# Designing a minibinder against a GNAT acetyltransferase

A tyrosine, with its broad ring and polar tip, stands out on one helix of this target, a GNAT-family acetyltransferase from Eubacteriales. None of the binders below was made or tested, so all structures and binding effects are predictions.

Target sequence: MGFVLETERLILRGWRDEDAPSLFKYASDERIGPVAGWLPHKDINYSRAVIRTIFAKDEVYAICIKGGGGNPVGSIGLTLKGSPERPLEEASAELGYWIGYPFWNHGYVTEAVKELMRHGFEDLGLETIVCGYFDGNDRSKRVQEKCGFTYRYTNENSNIPMLSEVRVEHMGMITRDEYYSIRLIQG

Starting minibinder, 66 residues: MSRRRRRIIRRLRRHLLRRIGSDAAAAEFARAIYREFEPDFEGLDGPPTDAEVREAVAEFFERHRF

Predicted structure:
């Protein structure tokens, strides 16, 4: 199966079909999906479909709080980029995440992101990690800043197909050299 | 909307249903996939092949995460 990653308060593990009720519980909240560029989940069967498709790939993790019964409260992952014909993309990934509304403002996302960065640079040998945030998403901007991402450019016309929208998206990056210079201790 | 758009969405939905098992969810993904690759689908000389449908679905799921 995939990796199981651990932080002070979190277990990050692969998604399972039996997680669908927990996924639905939080992903149905209108405050979550639309901010991150996706529609609120309509029912448990939709959440199960997401687990079987979008989450059924390497480096997508369920965020589980230790002592919380093993049920996921959010998602975090690295979308690995590249092919043998495109070496720069072979060594990069895009980071994405969300967490259930009750768990906002507890530092959980920052903690999870730092572990994904450690894993990406140290275990996977990545050269760069990129992460975007939509204009106005101050919480995601602050998470990126705390984790050492630096602004690189803005995409004025980021297409959000699931919402039939176009948004302004700010793109941050951290390089392998920058990561090791900072060395995220809590990882 | 257009007859071509509806036919392509039905093809995508049918393909997705085999993997997903929920017709409502498959329909939602099919519409999202069509929207993302609309220029490619509308640029074809005829209906997409089964391989083209599979490739669009696979590419969509490679690109997206939640």
């Amino acid at each position: 199966m995939g990796f199981v990653l651990e932080t002070e308060r979190l277990i990050l593990r692969g998604w399972r079909d039996e997680d669908a009720p927990s996924l639905f519980k939080y992903a149905s909240d209108e405050r979550i999906g639309p901010v991150a560029g996706w529609l609120p989940h309509k029912d448990i069967n939709y959440s199960r479909a997401v687990i079987r498709t979008i989450f059924a790939k390497d480096e997508v993790y369920a965020i589980c709080i230790k002592g919380g019964g093993g049920n996921p409260v959010g998602s975090i992952g690295l979308t690995l980029k590249g092919s043998p014909e495109r070496p720069l993309e072979e060594a990069s990934a895009e980071l994405g995440y969300w967490i259930g509304y009750p768990f906002w403002n507890h530092g959980y996302v920052t903690e999870a992101v730092k572990e994904l960065m450690r894993h990406g640079f140290e275990d996977l040998g990545l050269e760069t990690i990129v992460c975007g945030y939509f204009d106005g998403n101050d919480r995601s901007k602050r998470v990126q800043e705390k984790c050492g991402f630096t602004y690189r450019y803005t995409n004025e016309n980021s297409n959000i197909p699931m919402l039939s929208e176009v948004r302004v998206e700010h793109m941050g990056m951290i390089t392998r050299d920058e990561y090791y210079s900072i060395r995220l201790i809590q990882g | 909307m257009s007859r071509r758009r509806r036919r392509i969405i039905r093809r995508l939905r049918r393909h997705l249903l085999r993997r997903i098992g929920s017709d409502a969810a498959a329909a939602e993904f099919a519409r999202a996939i069509y929207r993302e690759f609309e220029p490619d689908f509308e640029g074809l000389d005829g209906p997409p092949t089964d391989a083209e449908v599979r490739e669009a679905v696979a590419e969509f799921f490679e690109r997206h995460r939640f």

The starting design, which had no reliable pose, was the first baseline. Each candidate changed the binder and was compared with the baseline, the best design up to that point.

## The binder's tail and middle

The first candidate changed arginine 65 to glutamine and phenylalanine 66 to isoleucine, and scored level with the baseline. Removing a charge and a ring from the tail left the pose unresolved.

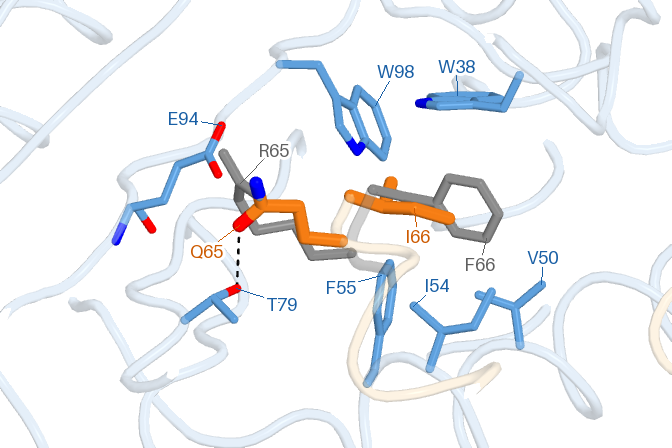
Arginine 65 to glutamine and phenylalanine 66 to isoleucine near target Trp38, Thr79 and Trp98, with old side chains gray, new ones orange and target residues blue. In every panel, a dashed line is a polar contact in that particular model; the text goes by what most predictions agree on, which may be fewer bonds.

Phenylalanine 29 to histidine, with phenylalanine 66 to tyrosine, was disfavored by the calculation. Both rings became more polar, but without a dependable pose no contact could explain the result.

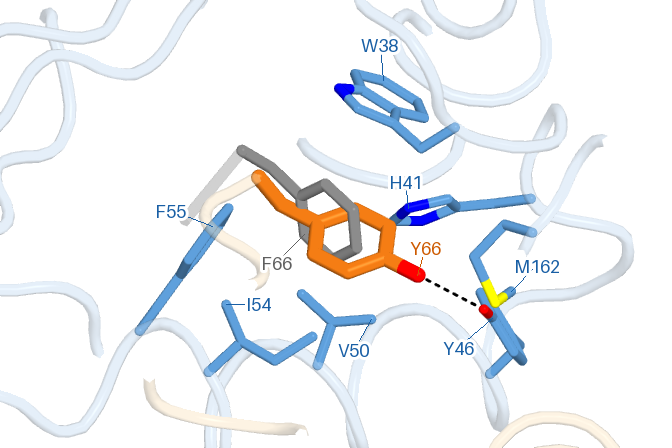
Phenylalanine 66 to tyrosine, with target Trp38, His41 and Phe55.

With glutamate 28 to serine and phenylalanine 66 to arginine, predicted affinity fell. The second helix lost a negative charge and the tail gained a positive one, while the placement stayed uncertain.

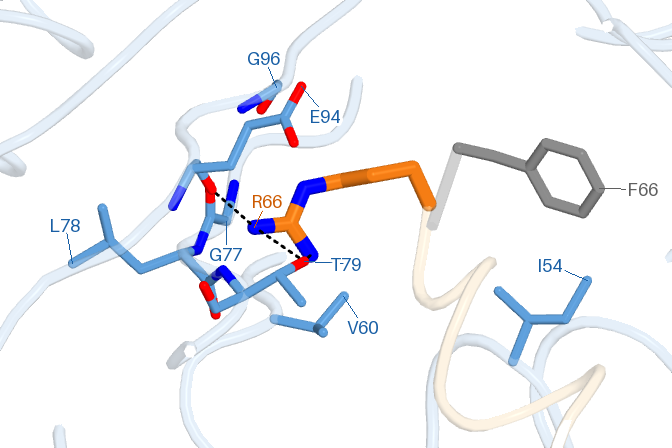
Phenylalanine 66 to arginine, with target Val60, Leu78 and Glu94.

Phenylalanine 29 to tyrosine plus alanine 32 to tryptophan scored below the baseline. Extra bulk on the second helix did not settle the pose.

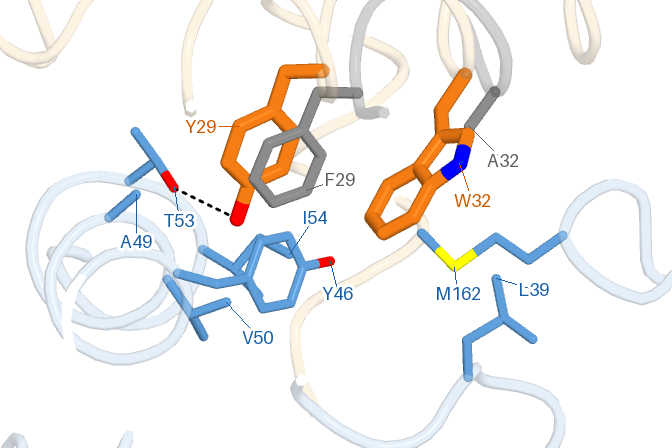
Phenylalanine 29 to tyrosine and alanine 32 to tryptophan, with target Leu39, Tyr46 and Val50.

Arginine 19 to lysine and alanine 32 to glutamate left predicted affinity about unchanged. One kept a positive charge on the first helix, the other added a negative charge to the second, and the pose remained unclear.

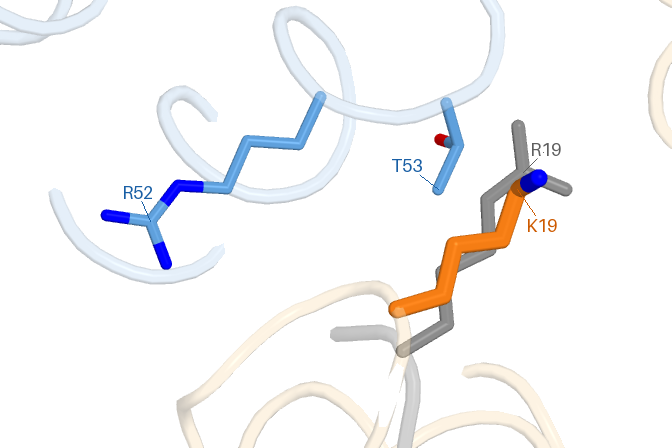
Arginine 19 to lysine, with target Arg52 and Thr53.

Serine 22 to aspartate scored above the starting design and became the baseline. A credible pose appeared, with Asp22, in the loop before the second helix, resting against target Asn45. Aspartate often stabilizes the beginning of a helix, so it may have helped the binder's shape as well.

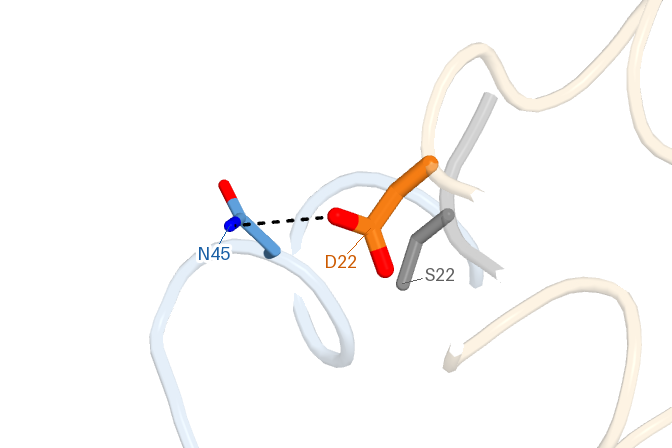
Serine 22 to aspartate, with target Asn45.

## Around the target's Tyr46 and Thr53

Glutamate 28 to serine, paired with phenylalanine 61 to isoleucine, was strongly favored by the calculation, and both changes were carried forward. Glu28 had touched target Tyr46 and formed a salt bridge with target Lys42. Ser28 instead hydrogen-bonded to the target's Asp43 and lay against its Asn45 and Tyr46.

On the third helix, Phe61 had covered target Thr53 and Ile54. Ile61 kept Thr53 and added a backbone hydrogen bond with target Lys57. Binder Ile20, Ala24 and Ala25 also reached target Arg52, Asn45 and Arg48, respectively. The smaller side chains perhaps allowed closer seating, though neither can take sole credit. Ser28 had earlier brought no gain alongside Arg66, so context seemed to matter.

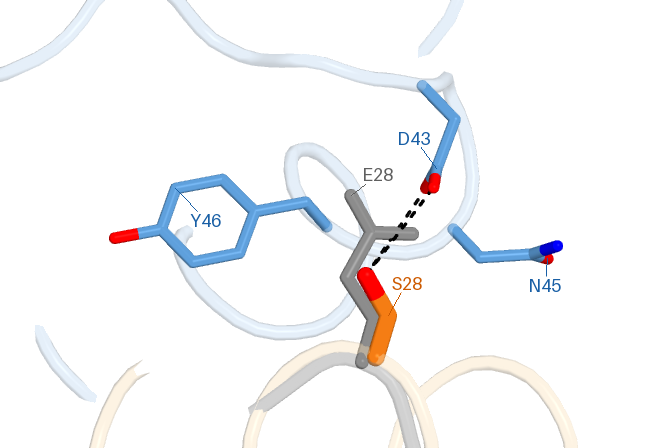
Glutamate 28 to serine, with target Asp43, Asn45 and Tyr46 and the old binder overlaid on the new pose.

Predicted affinity fell sharply with phenylalanine 29 to histidine and glutamate 36 to arginine. Phe29 had spanned the target's Tyr46, Ala49, Val50, Thr53 and Ile54, while Glu36 had touched its Pro161. The candidate had no reliable pose. Histidine probably suited that largely hydrophobic patch poorly, although the charge reversal may have contributed.

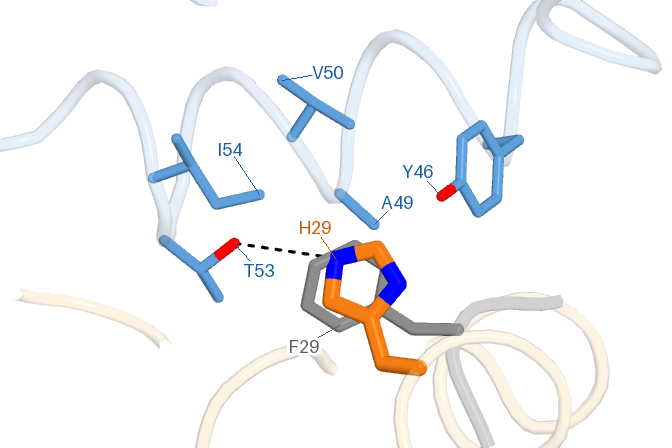
Phenylalanine 29 to histidine, with target Tyr46, Val50 and Ile54.

Serine 28 to threonine and isoleucine 61 to leucine scored far below the baseline. Leu61 kept the contacts of Ile61, but Thr28 lost target Asp43 and Asn45, retaining only Tyr46. Binder Ala24 and Ala25 each lost a contact too, suggesting that threonine's extra methyl group crowded a close fit.

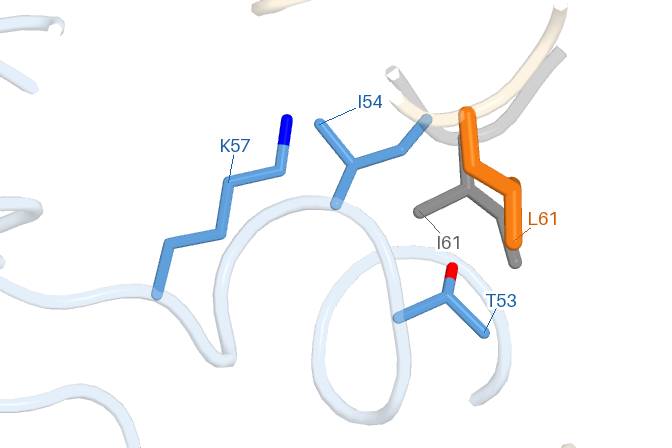
Isoleucine 61 to leucine, with target Thr53, Ile54 and Lys57.

## The target's strands and helix face

Alanine 24 to glutamate with phenylalanine 66 to arginine was disfavored by the calculation. Position 24 still touched target Asn45. Phe66 had lain against target Trp38 and Gly96, with a backbone hydrogen bond to Trp98. Of these, Arg66 kept only Gly96, gaining a salt bridge to target Glu169 but approaching the like-charged target Arg86. The new ion pair apparently did not repay the losses.

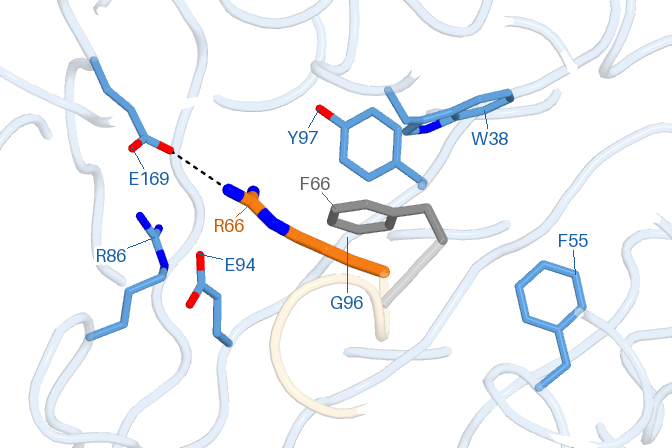
Phenylalanine 66 to arginine, with target Trp38, Arg86, Gly96 and Glu169.

Alanine 25 to tyrosine and arginine 63 to leucine sent predicted affinity steeply down. Ala25 had nestled against target Arg48 and Ala49, and Arg63 against target Pro161. Afterward the pose was uncertain, plausibly because a ring could not fit where a methyl group had been.

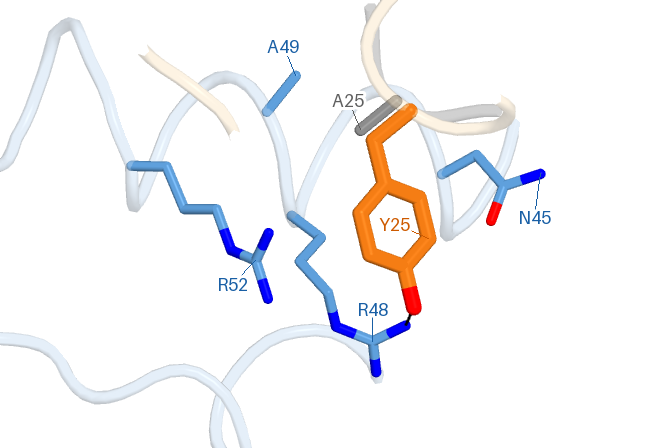
Alanine 25 to tyrosine, with target Asn45, Arg48 and Ala49.

Phenylalanine 60 to tryptophan, on its own, scored far below the baseline. The larger ring on the third helix kept target Met162 and added target Ile54. However, binder Ile20, Ala24 and Ala25 came away from the target's Arg52, Asn45 and Arg48. Local packing seems to have been bought by unseating the other end of the interface.

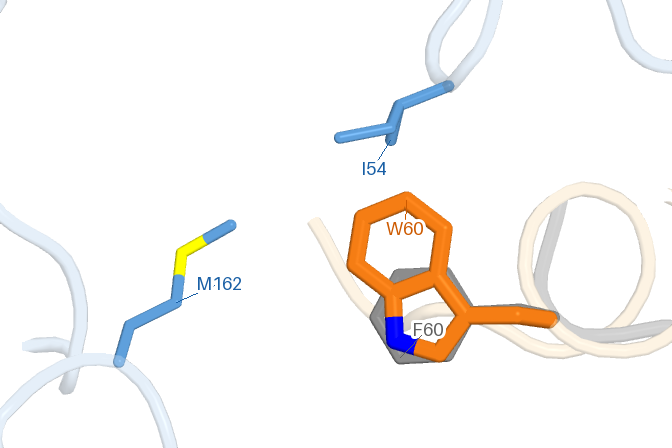
Phenylalanine 60 to tryptophan, with target Ile54 and Met162 and the old binder overlaid on the new pose.

The calculation strongly disfavored alanine 24 to serine combined with alanine 25 to tryptophan. Ser24 made no lasting contact. Trp25 left target Arg48 and Ala49 for the target's Lys42, Asp43, Asn45 and Tyr46, hydrogen-bonding to Asp43. The pose shifted and binder Ser28 lost its own bond to that aspartate, so the ring probably displaced a better arrangement.

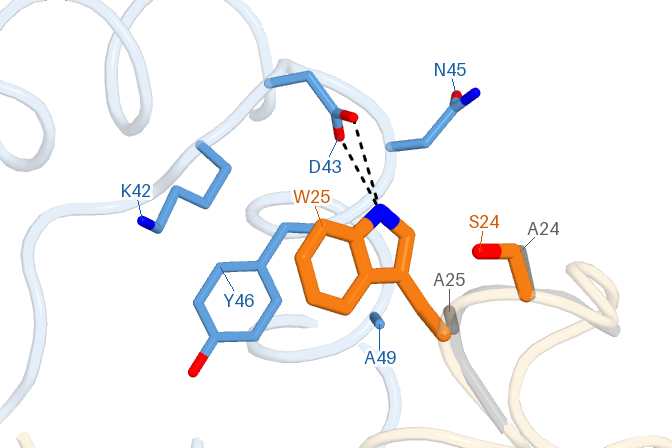
Alanine 24 to serine and alanine 25 to tryptophan, with target Asp43, Asn45 and Tyr46 and the old binder overlaid on the new pose.

## From the target's Val50 to Met162

For phenylalanine 29 to tyrosine with isoleucine 61 to methionine, predicted affinity fell. Tyr29 kept the target's Tyr46 and Ala49 but lost its Val50, Thr53 and Ile54, perhaps because a hydroxyl is costly to bury there. Met61 touched target Thr53 and Ile54, but both it and binder His64 lost backbone hydrogen bonds with target Lys57.

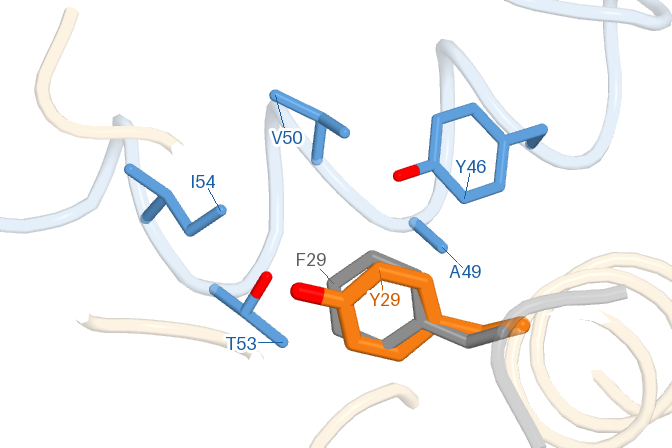
Phenylalanine 29 to tyrosine, with target Tyr46, Ala49 and Val50.

Arginine 35 to tyrosine and arginine 63 to methionine scored about even with the baseline, which stayed in place. Tyr35 gave up target Leu39, whereas Met63 added target Met162 to the existing Pro161 contact, a reasonable match between nonpolar side chains. Gains and losses here and elsewhere apparently cancelled.

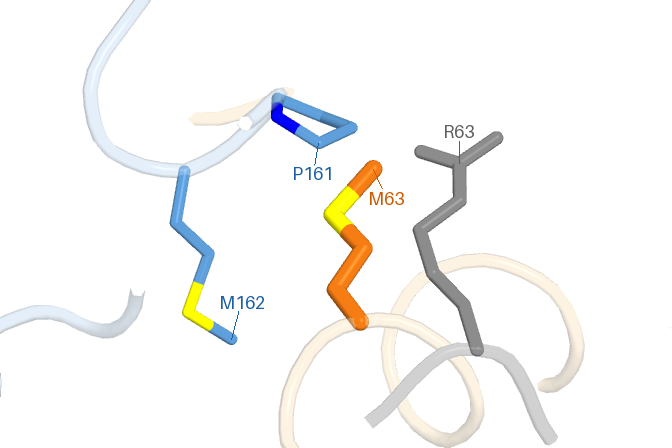
Arginine 63 to methionine, with target Pro161 and Met162.

Phenylalanine 29 to methionine and glutamate 62 to aspartate were favored by the calculation and entered the baseline. Flexible Met29 held the target's Tyr46, Ala49 and Val50 while releasing its Thr53 and Ile54. Glu62 had only grazed target Lys57, but Asp62 made a backbone hydrogen bond with it. Binder His64 gained target Ile54, and Phe66 gained target Val60. The third helix and tail may have settled better, though either change could be responsible.

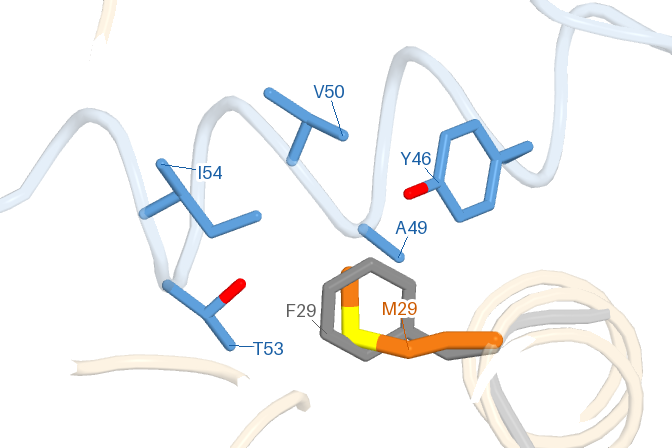
Phenylalanine 29 to methionine, with target Tyr46, Ala49 and Val50.

Alanine 24 to valine, together with methionine 29 to phenylalanine, scored far below this baseline. Val24 still touched target Asn45, and Phe29 recovered target Thr53 and Ile54. Yet binder Ala25 lost target Arg48 and Ala49, and Ile20 lost target Arg52. Since earlier baselines had held those contacts with Phe29, the branched valine was the likelier wedge.

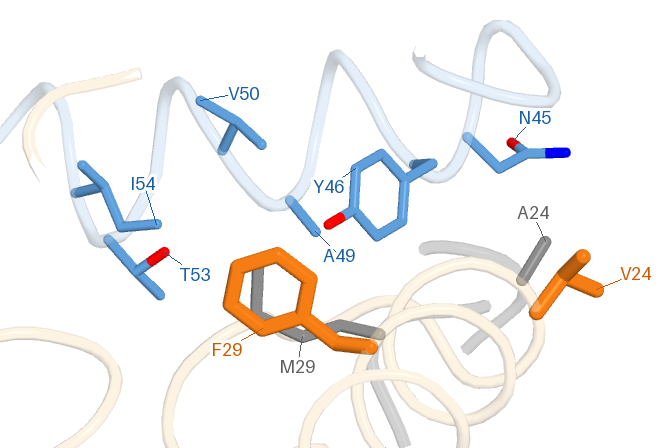
Alanine 24 to valine and methionine 29 to phenylalanine, with target Asn45, Tyr46 and Ile54.

With alanine 25 to valine and serine 28 to aspartate, predicted affinity dropped sharply. Val25 kept target Ala49 but exchanged the target's Arg48 for its Asn45 and Tyr46. Asp28 formed a salt bridge to target Lys42 while losing all of serine's contacts, including hydrogen bonds to target Asp43 and the Tyr46 backbone. Repulsion from Asp43 and crowding by valine could both have contributed.

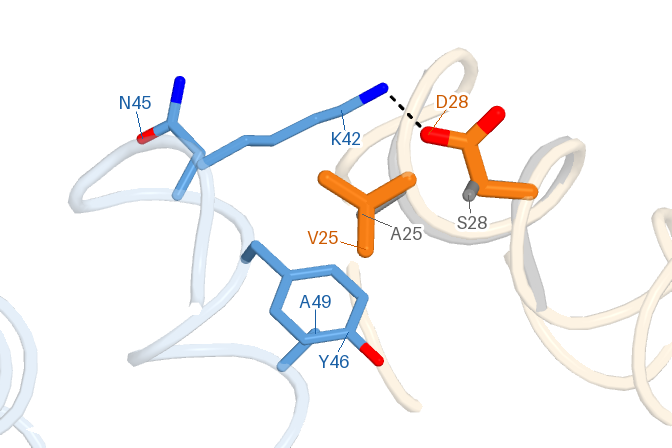
Alanine 25 to valine and serine 28 to aspartate, with target Lys42, Asn45 and Tyr46 and the old binder overlaid on the new pose.

## What the target wants

The best design carried Asp22, Ser28, Met29, Ile61 and Asp62. It scored far above the start and had a confidently predicted interface.

Final sequence: MSRRRRRIIRRLRRHLLRRIGDDAAAASMARAIYREFEPDFEGLDGPPTDAEVREAVAEFIDRHRF

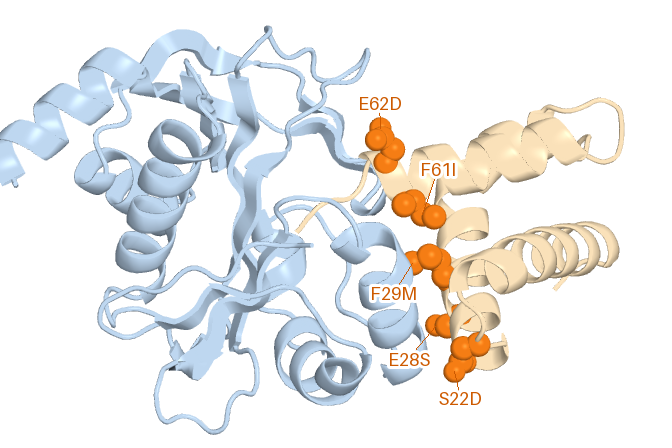
The final complex, with the target pale blue, the binder pale orange and side chains that differ from the start as orange spheres.

The predictions favored a close fit along the target helix bearing Tyr46: alanines at binder positions 24 and 25, a small hydrogen-bond donor at 28 facing target Asp43, and a nonpolar side chain such as methionine at 29. Aspartate was favored in the loop at 22, and binder Ile20 extended the packing to target Arg52 and Thr53.

Farther along, the preferred binder placed Phe60 against target Met162, with Ile61, Asp62 and His64 making backbone hydrogen bonds with target Lys57. Its Phe66 lay against the target's strands at Val60, Ile76, Leu78 and Gly96, a setting suited to a hydrophobic ring.

Most changes came in pairs, so these preferences are largely inferred. The calculation argued against larger residues at binder positions 24, 25 and 28, polar rings at 29, tryptophan at 60 and arginine at 66, and against adding a salt bridge or a bigger ring at the expense of the close fit between the helices.